Engineer: The target is a DUF3240 domain-containing protein from Helicobacter: MVILEVYADMKLKDMIVDHLLEHGHDYFYFFECFEYAAISLLKSEKEQVSGRKDYGLFKLYLEQAQVDKLAQELQALSQEIALYLLPSVAKFPT

The starting antibody Fv, numbered sequentially along its heavy (H:) and light (L:) chains, is: VH: QVQLVQSGAEVKKPGSSVKVSCKTSGGTFDYPAINWVRQAPGQGPEWMGRVFPDVDETNYAQKFQGRITITADKSTSTAYMELSSLTSEDTAIYYCARGKKRFDLLDFAYWGQGTLVTVSS VL: QSVLTQPPSASGTPGQRVTISCSGSSSNIGGNFVNWYQHLPGTAPKLLMSSNDNRPSGVPARFSGSKSGTSASLAISGLRSEDEADYYCASFDSSLFAWVFGGGTKLTVL

Here is the predicted structure of the unmutated complex.
Amino acid sequence: MVILEVYADMKLKDMIVDHLLEHGHDYFYFFECFEYAAISLLKSEKEQVSGRKDYGLFKLYLEQAQVDKLAQELQALSQEIALYLLPSVAKFPT
Amino acid sequence: QVQLVQSGAEVKKPGSSVKVSCKTSGGTFDYPAINWVRQAPGQGPEWMGRVFPDVDETNYAQKFQGRITITADKSTSTAYMELSSLTSEDTAIYYCARGKKRFDLLDFAYWGQGTLVTVSS
Amino acid sequence: QSVLTQPPSASGTPGQRVTISCSGSSSNIGGNFVNWYQHLPGTAPKLLMSSNDNRPSGVPARFSGSKSGTSASLAISGLRSEDEADYYCASFDSSLFAWVFGGGTKLTVL
């Protein structure tokens, strides 16, 4: 099991949720966050004043075989999506 | 059974514009992205851009930025591609294409019949 | 110039195995799936192979695909006269944010 982290501008949240559900990913975690950036990289007046973008993070716990297709579909969805694959973890034992 | 039906062939003069339509019939209610791909004589296919009909979001290949507009009309299940400032280099067969579902973005499973656009002086 | 490179032609006799190569870069084939399209003159392109080696429903088992590094290959075993067509590889390019295609390979069945 690996973790796919999906960072995206908040404007993409609903599209990414719909994409994940269409591809059968029924469980995932979403976190609101900020991307801090140099003022020259920020586009809106609100972002330039605050020094950050409103961002979101999806965390998906996947089998290795599910990762390649999902990652490539998400990369083809928008340039404003960054993906990171993290090494596997074990669920807490019962 | 999904079918993509395109408008008929066109002959255009340099400097003019062309607008090609692509109507979807059959299939389920999911509003898949509609892609536009052209193929000039003796060349490989060339992706031009796409539209997501239900949110009216577009992406254009950089080569066509500034002279392409892709739109969709959900009420008629029709997408349109308009290309302006035509030159003889734009003579090609223009196709619309889509995946099986709204977010099957990598696989062009359904194609229109193609629309020949000839640009001649 | 096409972003992906294919030989412009290939040929074989009925029953032979033929391979068609496709060369790209790390921004396309190296990091993304490869599709193959079959194109018969006067018709629309047909999705022949998806996700490197997946054969869509209705495609004969004699077609197979593979990918290694920044290159891909389409193989046709048991060549038949109806396989005479143009063949195109395609991949998403993450750097261009676009689908990119090969220039095509014209397959002739002798």

Analyst: All structures and outcomes here are computed predictions, untested by experiment.

Engineer: The first step is H:D104H+L:F97T+L:W99F. H:D104 hydrogen-bonds to the target's H23, near acidic E22 and E73. L:F97 covers A76 through Q79, and L:W99 touches A76. What happens?

Analyst: It is predicted to be very harmful. No reliable binding geometry emerges, so the contacts cannot explain why.

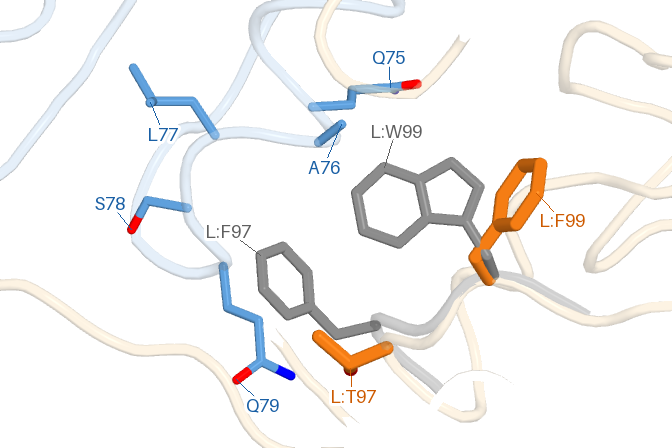
L:F97T+L:W99F overlaid on the template pose near target Q75–Q79, with old side chains gray, new ones orange and target residues blue. Dashes in these pictures mark polar contacts in a single prediction; a bond that most other predictions lack is treated as absent in the text.

Engineer: What about H:R50Y+H:K101R? H:R50 hydrogen-bonds to the backbone of A76 and L77, while H:K101 rests against E22.

Analyst: That is expected to reduce affinity sharply, leaving the placement uncertain. Tyrosine may be unable to replace arginine's hydrogen bonds, though neither mutation is isolated.

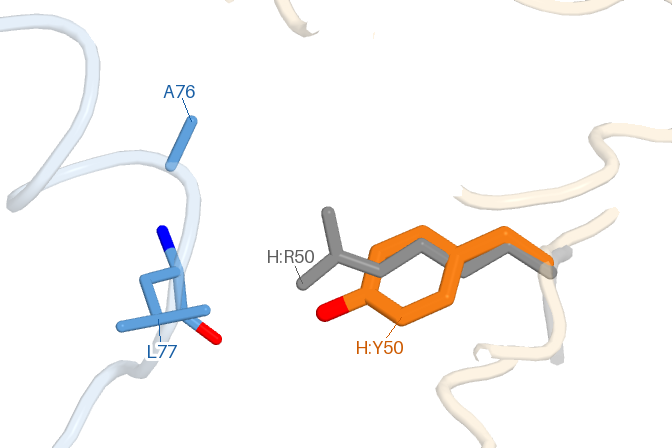
H:R50Y overlaid on the template pose beside target A76 and L77.

Engineer: And H:K101A+H:L105V+L:F97L? Besides the E22 and A76–Q79 contacts, this involves H:L105, which touches A76 and L77 and makes a backbone hydrogen bond to E73.

Analyst: The complex is predicted to be greatly destabilized, with no dependable pose. Each side chain shrinks, which may cost packing.

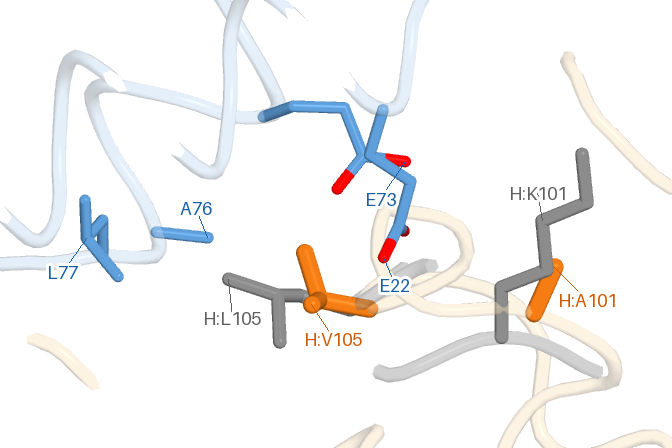
H:L105V+H:K101A overlaid on the template pose near target E22, E73, A76 and L77.

Engineer: How about H:K100D+H:L105P? H:K100 has no consistent contact, and H:L105 still lies by E73, A76 and L77.

Analyst: This is predicted to be very harmful. The antibody shifts, bringing H:P105 against H23, while H:D100 makes no lasting contact. H:Y31 gains a hydrogen bond to H19, but H:R102 loses its salt bridge to D18, and H:D54 approaches that like charge. Proline, lacking a backbone NH, may disrupt the loop.

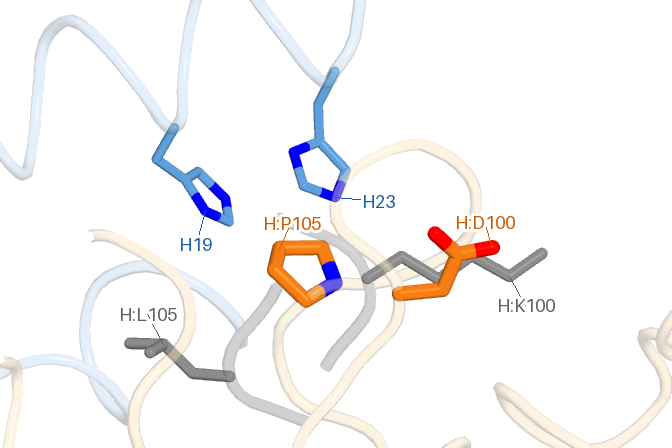
H:L105P+H:K100D near target H19 and H23, with the old binder overlaid on the new pose.

Engineer: Next is H:R50K+L:F92N, replacing the arginine at the A76–L77 backbone and a ring against Q75 and A76.

Analyst: Affinity is expected to fall steeply, and no trustworthy pose appears. Keeping the positive charge is insufficient here, although the lost ring could be responsible.

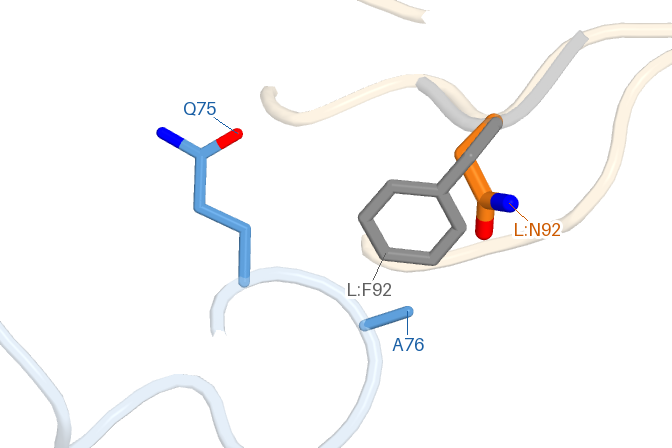
L:F92N overlaid on the template pose beside target Q75 and A76.

Engineer: What of H:L105W+H:L106T+L:N32S? H:L105 meets E73, A76 and L77, H:L106 lies against Q72 and E73, and L:N32 grazes Q72 and Q75.

Analyst: This is predicted to stabilize the complex and becomes the template. H:W105 retains leucine's partners, hydrogen-bonds to E73's backbone and also reaches M15, H19 and L74. H:T106 keeps E73, and L:S32 skims Q72. Elsewhere, H:E57 gains a salt bridge to K11, and H:F103 moves its backbone hydrogen bond from E22 to H19. The broad indole plausibly fills space between the target's helices, but the mutations share the credit.

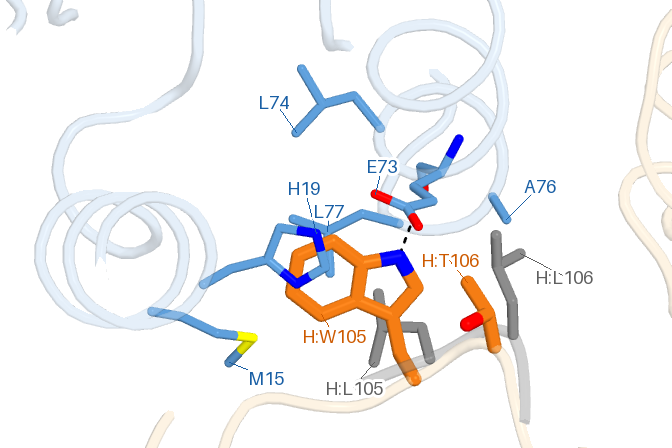
H:L105W+H:L106T near target M15, H19, E73, L74, A76 and L77, with the old binder overlaid on the new pose.

Engineer: From that template, what does H:Y31H+L:F97L do? H:Y31 has no regular partner, and L:F97 touches A76, S78 and Q79.

Analyst: It is predicted to be very harmful, with the pose unresolved. Leucine may cover that patch less well than a flat ring, but H:Y31H could also matter.

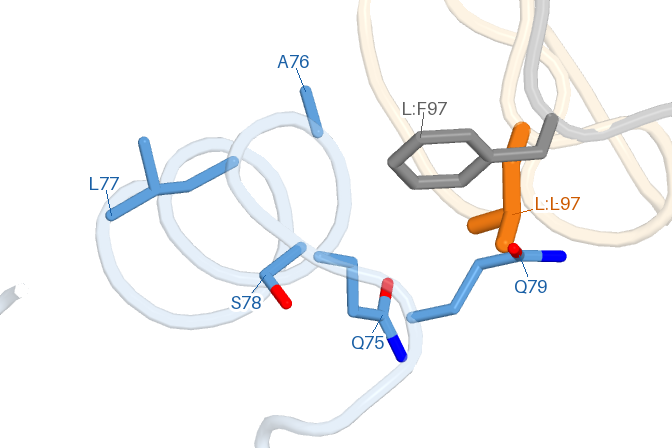
L:F97L overlaid on the template pose near target Q75–Q79.

Engineer: And H:V55Y+L:F97N? The valine touches M15, and the phenylalanine again A76, S78 and Q79.

Analyst: They are expected to reduce affinity. H:Y55 contacts D14 and M15 and hydrogen-bonds to D18, while L:N97 bonds to Q79's backbone. However, H:W105 loses M15 and L74, so the new polar contacts may not repay the lost hydrophobic packing.

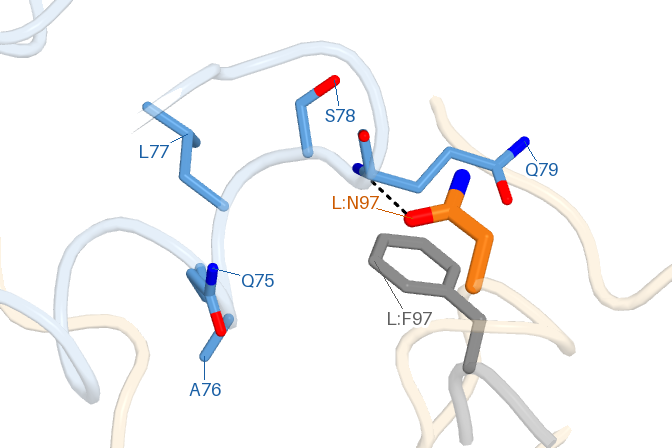
L:F97N beside target Q75–Q79.

Engineer: What about H:F103Y+L:G31S? H:F103 lies against D18, H19 and E22, with its backbone bonded to H19. L:G31 only brushes Q72 and Q75.

Analyst: The pair is predicted to be helpful and is carried into the template. H:Y103 preserves those contacts and adds a hydrogen bond to E22, while L:S31 stays peripheral. A hydroxyl suits a neighboring carboxylate, making tyrosine the likelier contributor, though it is not isolated.

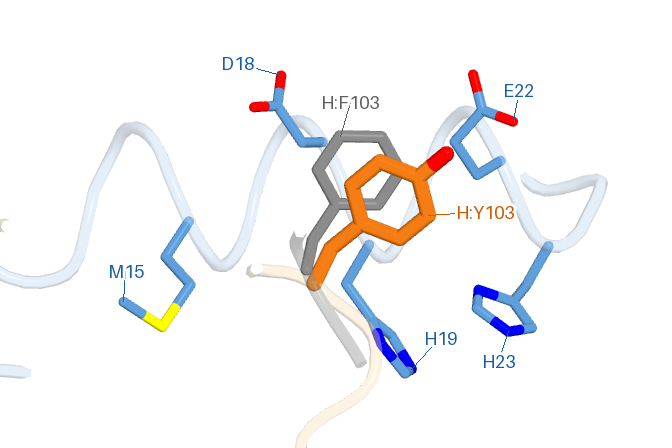
H:F103Y beside target M15, D18, H19, E22 and H23.

Engineer: Then comes H:Y103H+H:W105F+L:S32F. H:Y103 bonds to E22 and H19, H:W105 spans M15, H19, E73, L74, A76 and L77, and L:S32 skims Q72.

Analyst: This is predicted to destabilize the complex. H:H103 keeps its packing but loses the E22 hydrogen bond. H:F105 retains only H19, E73 and L77. L:F32 settles against Q72 and A76, apparently too little to compensate for the smaller rings.

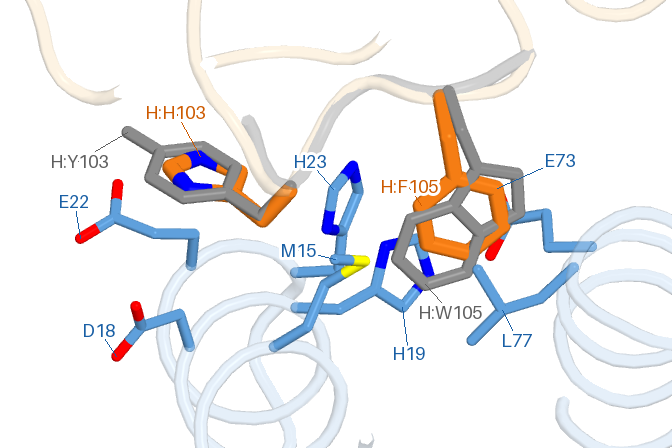
H:W105F+H:Y103H near target M15, D18, H19, E22, H23, E73 and L77.

Engineer: How does H:Y103L+L:F92W fare? The tyrosine covers D18, H19 and E22, and L:F92 touches A76.

Analyst: A large drop in affinity is expected. H:L103 keeps the backbone bond but loses packing against H19 and the hydrogen bond to E22. L:W92 still touches only A76, while H:W105 loses L74 and L:F33 loses E73. Losing one ring or enlarging the other may loosen the fit.

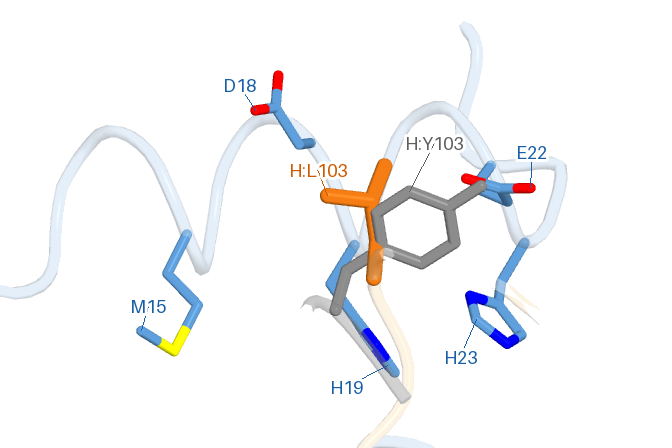
H:Y103L beside target M15, D18, H19, E22 and H23.

Engineer: What about H:W105N+L:S32T, changing the tryptophan between the helices and the serine grazing Q72?

Analyst: That is predicted to be very harmful, and no credible pose results. Small, polar asparagine probably cannot replace the indole against M15, L74 and L77.

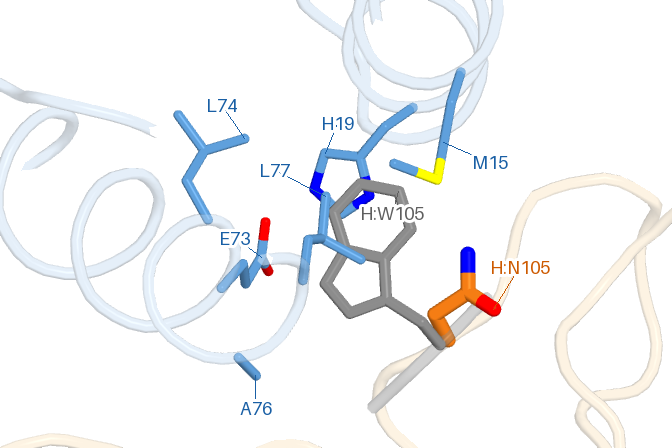
H:W105N overlaid on the template pose near target M15, H19, E73, L74, A76 and L77.

Engineer: H:Y103F+H:W105L restores the starting residues where tyrosine bonds to E22 and tryptophan reaches M15, H19 and L74. What follows?

Analyst: Severe destabilization is predicted, without a reliable placement. The template's other mutations remain, so its advantage seems to require at least one of these aromatics.

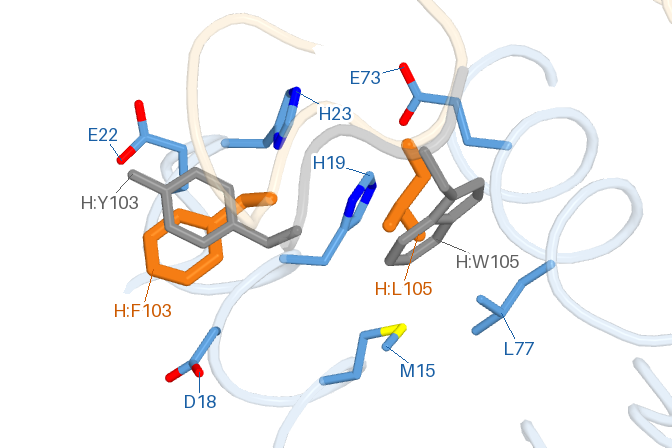
H:Y103F+H:W105L overlaid on the template pose near target M15, D18, H19, E22, H23, E73 and L77.

Engineer: And H:Y103F+H:D104R+H:W105L? It changes those same contacts, plus an aspartate now only brushing H23.

Analyst: It too is expected to reduce affinity greatly, with the pose undetermined. A positive charge near this acidic surface does not rescue the reversions.

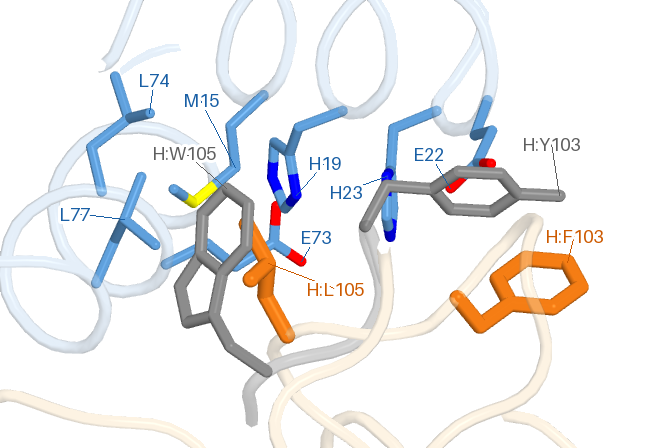
H:W105L+H:Y103F overlaid on the template pose near target M15, H19, E22, H23, E73, L74 and L77.

Engineer: What about H:R50Q+L:S32N+L:F97Y? H:R50 holds the A76–L77 backbone, L:S32 skims Q72, and L:F97 rests against S78 and Q79.

Analyst: The combination is predicted to be very harmful. The antibody docks differently: H:Q50 and L:Y97 hydrogen-bond to Q72, L:Y97 meets E73 and A76, and L:N32 grazes Q79. Losing arginine's backbone bonds may release the original orientation.

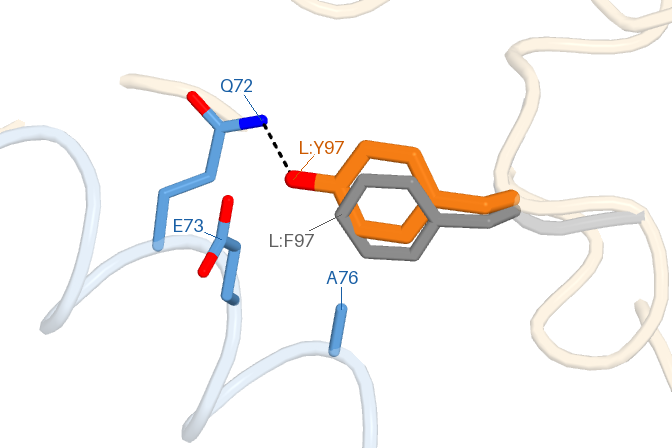
L:F97Y near target Q72, E73 and A76, with the old binder overlaid on the new pose.

Engineer: Which design is best overall?

Analyst: The one carrying H:F103Y+H:L105W+H:L106T+L:G31S+L:N32S, which has a confidently modelled interface and is expected to enhance affinity greatly over the start: VH: QVQLVQSGAEVKKPGSSVKVSCKTSGGTFDYPAINWVRQAPGQGPEWMGRVFPDVDETNYAQKFQGRITITADKSTSTAYMELSSLTSEDTAIYYCARGKKRYDWTDFAYWGQGTLVTVSS VL: QSVLTQPPSASGTPGQRVTISCSGSSSNIGSSFVNWYQHLPGTAPKLLMSSNDNRPSGVPARFSGSKSGTSASLAISGLRSEDEADYYCASFDSSLFAWVFGGGTKLTVL

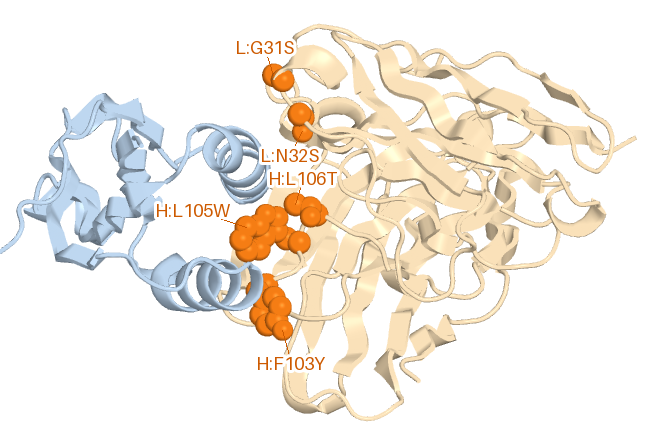
The final complex, with the target pale blue, the binder pale orange and mutated side chains as orange spheres.

Engineer: So what does this target want from a binder?

Analyst: The predictions favor a large aromatic, H:W105, bridging M15 and H19 to E73–L77, and a hydrogen-bonding ring, H:Y103, against D18, H19 and E22. Around them, they favor H:R50 bonding to the A76–L77 backbone, and salt bridges from H:R102 to D18 and H:E57 to K11. Phenylalanines complete the packing: H:F52 against M15 and L77, L:F33 against Q72 and E73, L:F92 against A76, and L:F97 against S78 and Q79.

They disfavor smaller residues or proline at H:105, losing the H:103 tyrosine, replacing H:R50 or L:F97, and trading hydrophobic packing for scattered hydrogen bonds. Because every step combines mutations, each single-position preference remains an inference.